# Side-chain substitutions in a minibinder against an RNA 2',3'-cyclic phosphodiesterase

The target was the RNA 2',3'-cyclic phosphodiesterase of Caldiarchaeum subterraneum, or possibly one domain of it.

Target sequence: MVRAFYAVDIRDEQTVKNLLAIQNELLRAAGEGLKPVEPENLHITLLFLGELDDSQVSEAEKALQSIEAKPFEIGMNGVGYFPGGGRVNVIWVGVKEGADNLADVHNQLRKRLPRIRVEEQRFIPHLTICRVKYLRNRGPLLEAINRNSNTFFGRQLVTRIVLKKSVLTSSGPVYSDLAVKNL

Starting minibinder, 67 residues: MIEFLKREGDRLFVARYKGKLFIQEVKDGKLIQQVFDKNGKLLDEYIYEIFDLEHLRDHFIFFIKEN

In silico complex, binder last:
């Protein structure tokens, strides 16, 4: 079984620099208990597939190669969190510019996976930047998130869609590429 | 120590912790979290329409530790 998902990797140098800076601001606000996402692991998930067998991986690779899209710009804007209501487990940066293009790719992929069960969900493009292991300073963390709700972090031209494998280790997830579609 | 009782992929988690029973389920596009006391009484229920499918196990563990 392979734990897989489709993604856009975030690699624009200035954008990554800005994301590392906001991670540090959030770390200072929380004091402890945050685990920032490593810069090489920054990505926007297009569609999470869960655990796949070999034939399902082949189906996912075929769907990837069938995507119809031209390169498009995305703009990373605003800090938010999941699940909500003051409960902070995952902190993310949103997408304003190019969100419709990401949604289109998501919808194409979802429709082309007949043997893979994909959960119904509103597609909200987001870039996870921190995981929260525990939270001691809820108020200051929420304040830091809220004051950055409209902050611009950068832009990137999307030229690649990736099917990624995830392996959870004691040190966190380890990602590798299963397949790539160049747009 | 969290005692995991049942898991169906990422769609269902059931665990016991400090005398309470915790359930997290993904159903009809929603994340549902419930906690029950030692007598089976529902203590709290949370329903989220927007959540992160990639980190469902982490959401469950966090829910347990936040009560």
């Amino acid at each position: 079984m392979v734990r897989a998902f489709y993604a856009v990797d975030i690699r624009d140098e200035q954008t990554v620099k800005n994301l590392l800076a906001i991670q540090n601001e959030l770390l200072r606000a929380a004091g402890e208990g945050l685990k920032p996402v490593e810069p090489e692991n920054l990505h926007i998930t297009l569609l999470f597939l869960g655990e796949l067998d070999d034939s399902q991986v082949s189906e996912a690779e075929k769907a990837l190669q069938s995507i119809e899209a031209k390169p498009f710009e995305i703009g990373m804007n605003g800090v938010g969190y999941f699940p909500g209501g003051g409960r902070v487990n995952v902190i993310w940066v949103g997408v304003k510019e190019g969100a419709d293009n990401l949604a289109d790719v998501h919808n194409q992929l979802r429709k082309r996976l007949p043997r893979i069960r994909v959960e119904e969900q509103r597609f909200i493009p987001h870039l996870t930047i921190c995981r929260v292991k525990y939270l001691r300073n809820r108020g200051p963390l929420l304040e830091a998130i809220n004051r950055n709700s409209n902050t611009f972090f950068g832009r990137q031209l999307v030229t690649r869609i990736v099917l990624k494998k995830s392996v959870l280790t004691s040190s966190g997830p380890v990602y590798s590429d299963l397949a790539v579609k160049n747009l | 120590m969290i005692e995991f009782l049942k898991r169906e992929g990422d769609r269902l988690f059931v665990a016991r912790y400090k005398g309470k029973l915790f359930i997290q389920e993904v159903k009809d596009g929603k994340l549902i979290q419930q906690v029950f006391d030692k007598n089976g009484k529902l203590l709290d229920e949370y329903i989220y329409e927007i959540f992160d499918l990639e980190h469902l196990r982490d959401h469950f563990i966090f829910f347990i530790k936040e009560n």

The site spanned strands bearing target H43, T45, F48, F82 and N89, and loops bearing R87 and E119 to R122. All structures and binding effects were computed rather than measured, and may be mistaken. Each trial made substitutions in the parent, the best binder so far, and was compared with it.

## Trial 1: I50W

Introducing I50W gave looser predicted binding. Binder loop residue I50 had rested against target F82, whereas tryptophan lay against W92 and I124. The large ring may have fitted the original spot poorly.

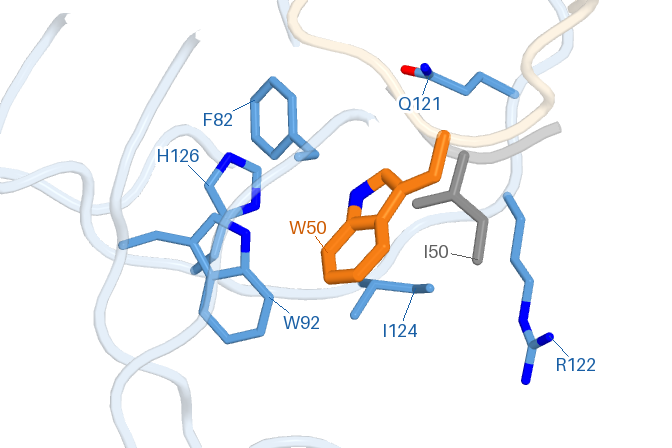
I50W near target F82, W92 and I124, with the old side chain gray, the new one orange and target residues blue. These views use one predicted model apiece and draw its polar contacts as dashes; the text goes by what most predictions agree on, which may be fewer bonds.

## Trial 2: D10E

With D10E, the binder was predicted to bind less readily. The loop aspartate had formed a salt bridge with target R3. Glutamate touched F48 instead, suggesting that the same charge on a longer side chain was badly placed for pairing.

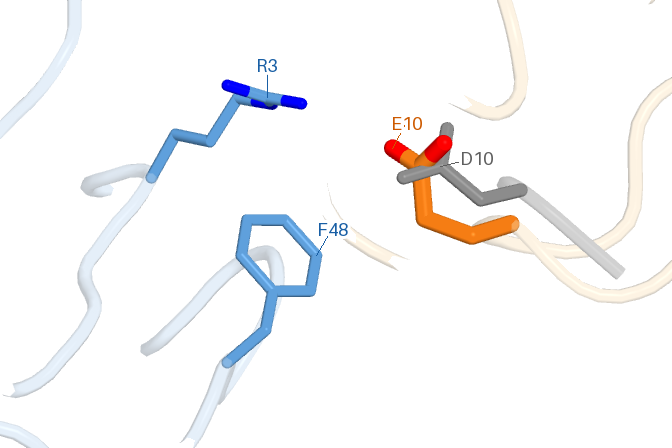
D10E with target R3 and F48.

## Trial 3: I50V, F51Y, E54K, F62L

For this variant, predicted binding deteriorated sharply, and no reliable complex emerged. Binder E54 had hydrogen-bonded to target H43, T45 and Y175. Lysine cannot accept such bonds, making it a plausible culprit, though the four substitutions were not separated.

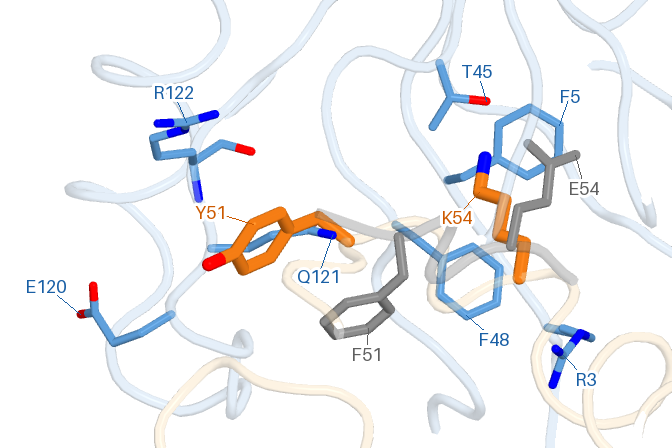
F51Y and E54K, laid onto the parent's pose, near target T45, F48 and Q121.

## Trial 4: Q33M, I50L, D52E, E54V

For predicted binding, this set was very harmful, leaving the binder's placement uncertain. It removed the polar groups through which binder Q33 had bonded to target R87 and E54 to its three partners, and altered both loop residues touching target F82. Any of these could have contributed.

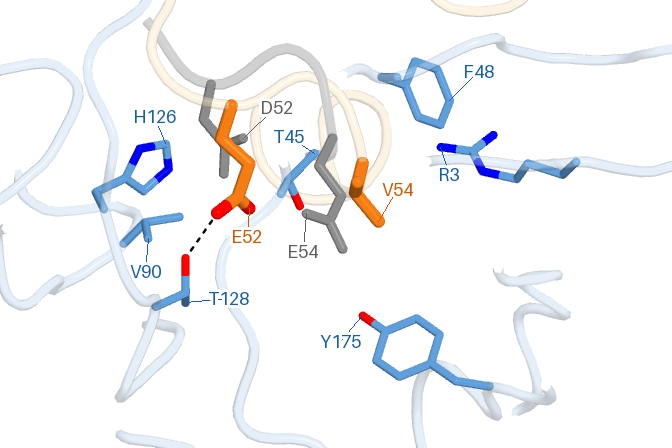
E54V and D52E near target T45, H126 and Y175.

## Trial 5: D10Y, V26R, Y48M, D58N

These substitutions gave much looser predicted binding and no dependable pose. Binder D10 lost the charge that paired with target R3, and strand residue Y48 lost the ring and hydroxyl that had met target P83 and R87. Individual effects remained unknown.

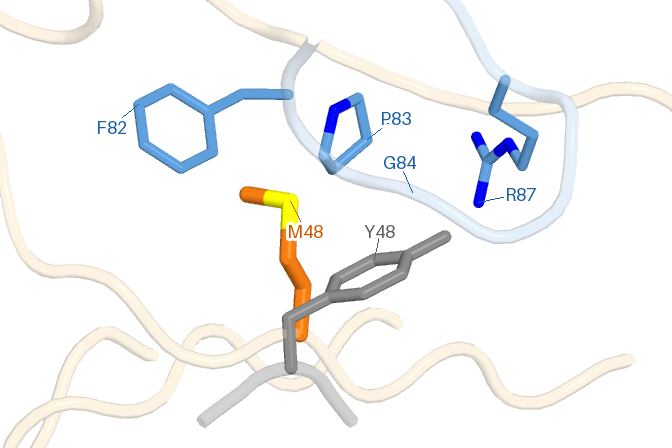
Y48M, laid onto the parent's pose, with target F82, P83 and R87.

## Trial 6: G29H, L53Y, E54L, H59T

This variant was predicted to bind about as before, and the parent was retained. Binder L54 gave up the glutamate's side-chain hydrogen bonds but lay against target F5 and F48. Binder H29 reached target E120 to R122, Y53 bonded to the R122 backbone, and T59 held only N89. Gains may have offset losses, so E54 was not indispensable in this combination.

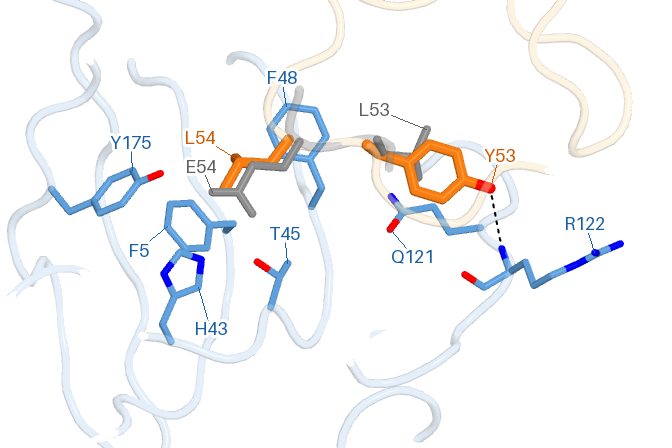
E54L and L53Y near target F5, F48 and R122.

## Trial 7: F62A

For F62A, predicted binding deteriorated greatly. The phenylalanine, on the binder's helix, had covered target R87, V88 and N89, while alanine only grazed N89. The likely cost was losing that surface with no hydrogen bond from the new side chain in return.

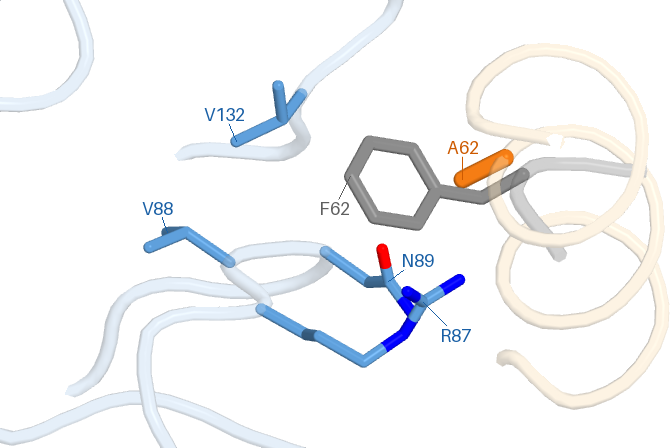
F62A with target R87, V88 and N89.

## Trial 8: Q33R, I50Q, F51L, L53Q

This combination was harmful to predicted binding. Binder R33 bonded to target N89 instead of R87, and L51 lost the backbone hydrogen bond to Q121. Binder Q53 kept target F48 but left E119 and Q121. A looser hold on that target loop may have mattered.

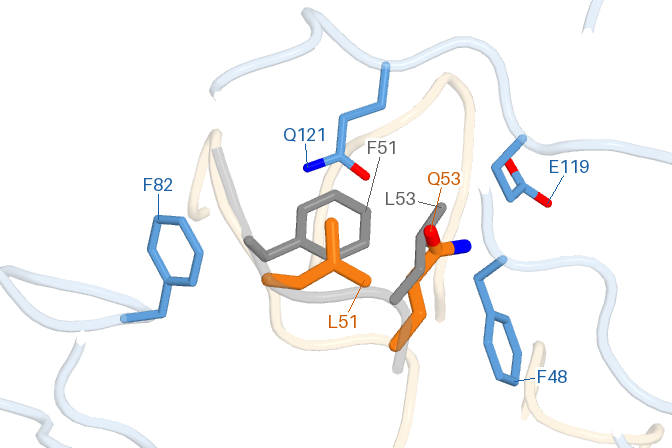
L53Q and F51L near target F48, F82 and Q121.

## Trial 9: H55M

Introducing H55M loosened predicted binding. The loop histidine had nestled against target V90 and T128, whereas methionine turned to R131. A compact polar ring apparently suited that spot better than a flexible nonpolar chain.

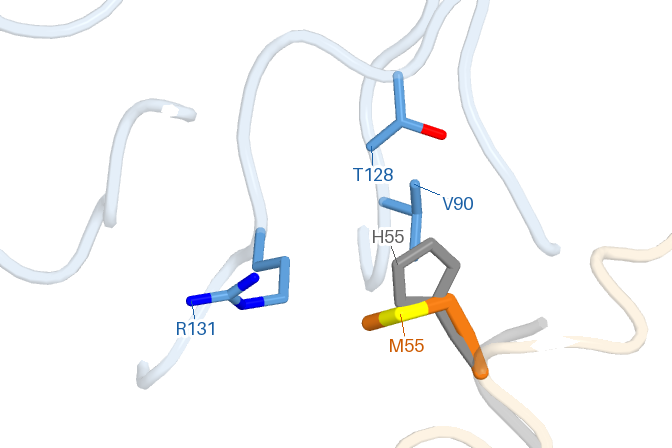
H55M with target V90, T128 and R131.

## Trial 10: Y46H, Y48R, L53I, F62N

With these substitutions, the binder was expected to bind less readily. Binder H46 scarcely reached target R87, and R48 lost the tyrosine's hydrogen bond to it. Binder N62 bonded to target N89 and the V132 backbone, but these gains seemingly fell short of the losses.

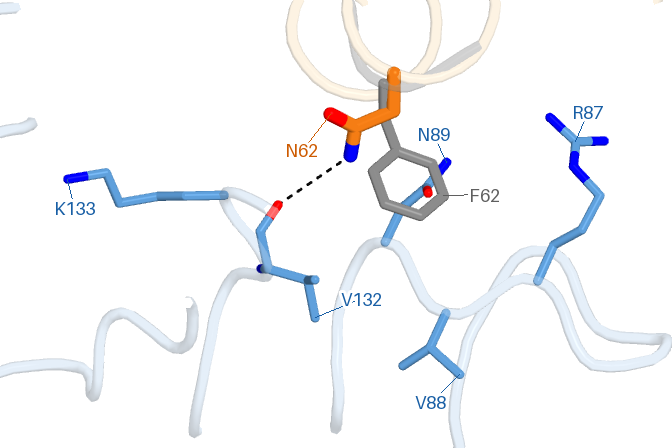
F62N near target R87, N89 and V132.

## Trial 11: D10K, D52E, L53F, E54D

For this variant, predicted binding fell steeply, with no trustworthy pose. D10K put a positive charge where the binder had paired with target R3, and E54D shortened the reach toward H43, T45 and Y175. Both were plausible but unconfirmed causes.

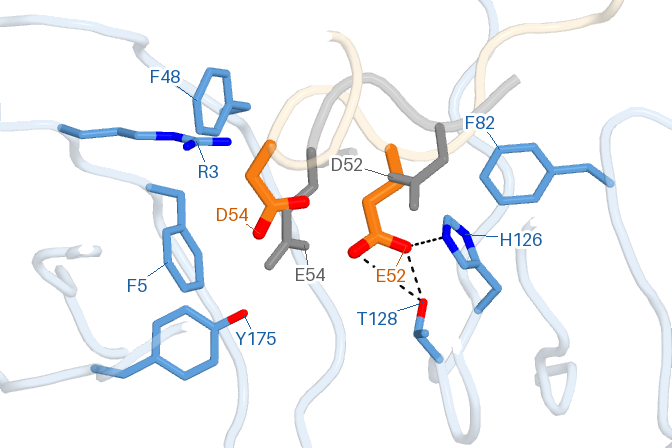
E54D and D52E near target R3, F48 and Y175.

## Trial 12: H59Y

For predicted binding, H59Y was beneficial, and the variant became the parent. The helix histidine had contacted target F82, N89 and V90. Tyrosine lost the hydrogen bonds to N89 but kept all three neighbors and added P83. Broader coverage of this largely nonpolar patch probably outweighed the lost bonds.

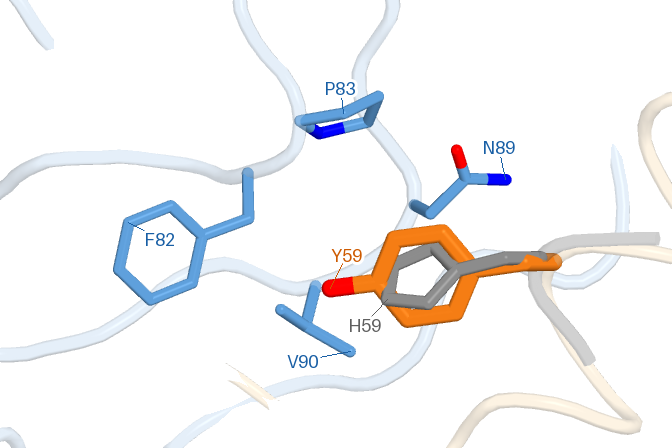
H59Y with target F82, P83, N89 and V90.

## Trial 13: I50V, F51Y

Introducing this pair tightened predicted binding, and both were carried forward. In the new parent, binder F51 already lay against target F82, R122 and I124, and tyrosine preserved that arrangement. Position 50 stayed at the margin. Elsewhere, binder Q33 regained its bond to target R87, E54 touched F5 and R57 touched L168. The local contacts did not explain the gain.

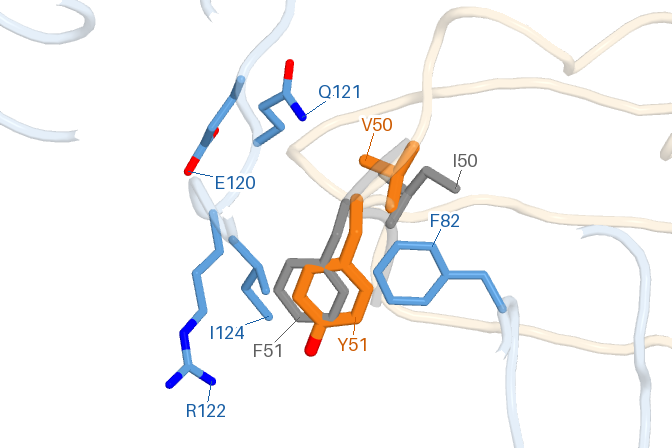
F51Y and I50V near target F82, R122 and I124.

## Trial 14: D28E, Q33M, V50S, Y59V

This variant was predicted to bind far less readily. Binder V59 kept target N89 but lost P83 and V90, and M33 could not hydrogen-bond to R87. Binder Y51 also left target F82, R122 and I124, so the damage may have involved both aromatic positions.

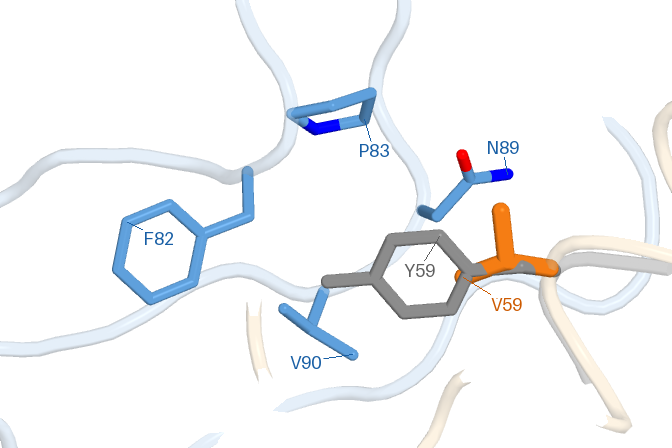
Y59V with target F82, P83, N89 and V90.

## Trial 15: Q33L, K65L

For this pair, predicted binding deteriorated markedly. Strand residue Q33 lost its hydrogen bond to target R87, and neither leucine made lasting contact. Binder Y51 again left target F82, R122 and I124. That shift may have been costly, but could not be assigned to either substitution.

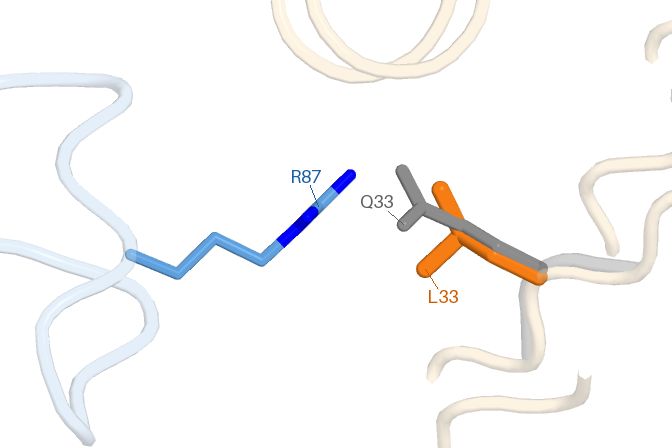
Q33L with target R87.

## Trial 16: V26I, L53Y

These substitutions were harmful to predicted binding. Binder position 26 still only brushed target E119. Y53 retained the leucine's contacts and added a hydrogen bond to target Q121, while binder Y51 lost its backbone bond there and E54 left F5. The larger ring may have disturbed its loop neighbors.

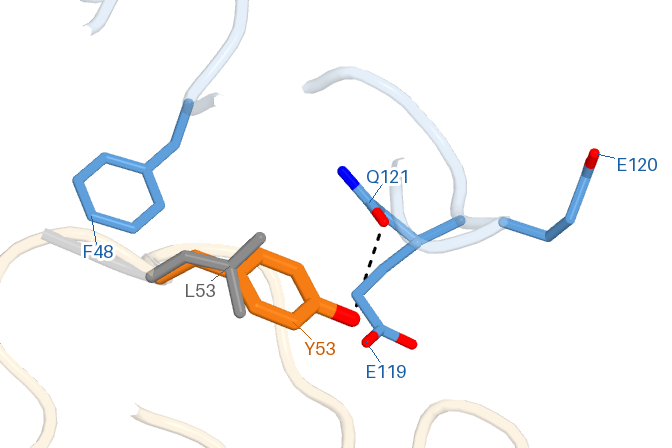
L53Y with target F48, E119 and Q121.

## Trial 17: D44E, F62S, F63L, K65L

Introducing these four gave tighter predicted binding, and all were kept. Binder F62, which by then touched target R87 and V132 to L135, gave way to a serine that hydrogen-bonded to N89. Binder L65 settled against target K133 and E66 against Y134, while E44 and L63 made little or no contact. These new helix contacts may have compensated for the ring, though no substitution was isolated.

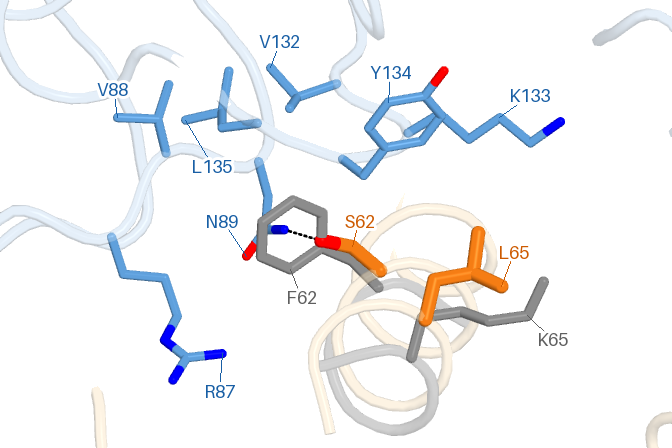
F62S and K65L near target N89, K133 and Y134.

## What the target wants from a binder

The trial 17 variant was the best overall, with a confidently modelled interface and far better predicted binding than the start.

Final sequence: MIEFLKREGDRLFVARYKGKLFIQEVKDGKLIQQVFDKNGKLLEEYIYEVYDLEHLRDYFISLILEN

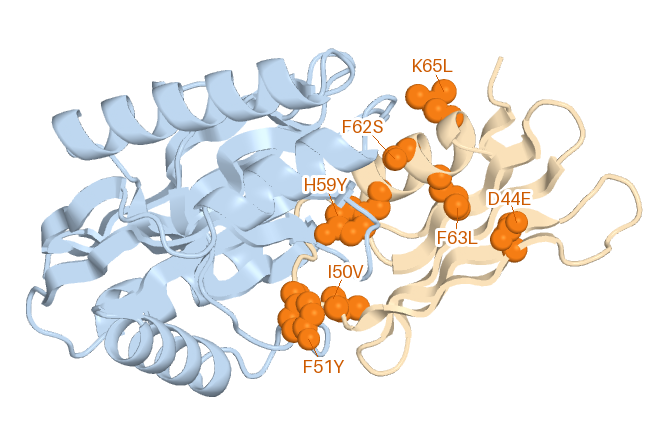
The final complex, with the target pale blue, the binder pale orange and side chains that differ from the start as orange spheres.

The predictions favored an interface carried by the binder's loop at 50 to 55 and the following helix. In the loop, the best design placed a small V50 beside an aromatic Y51 on target F82, R122 and I124, with L53 on F48 and H55 on V90 and T128. E54 supplied hydrogen bonds to target H43, T45 and Y175, and leucine matched it only alongside other changes.

On the helix, the predictions favored tyrosine at 59 over target P83 and V90. Position 62 worked as an aromatic ring or, with accompanying substitutions including K65L, as a serine bonded to target N89. Binder D10, D58 and E66 paired with target R3, R131 and R138, while Y46 and Y48 held R87.

The predictions argued against tryptophan at 50, glutamate at 10, methionine at 55 and alanine at 62, each tried alone. Every variant replacing Q33 or Y48 also fared worse, although those always carried other changes.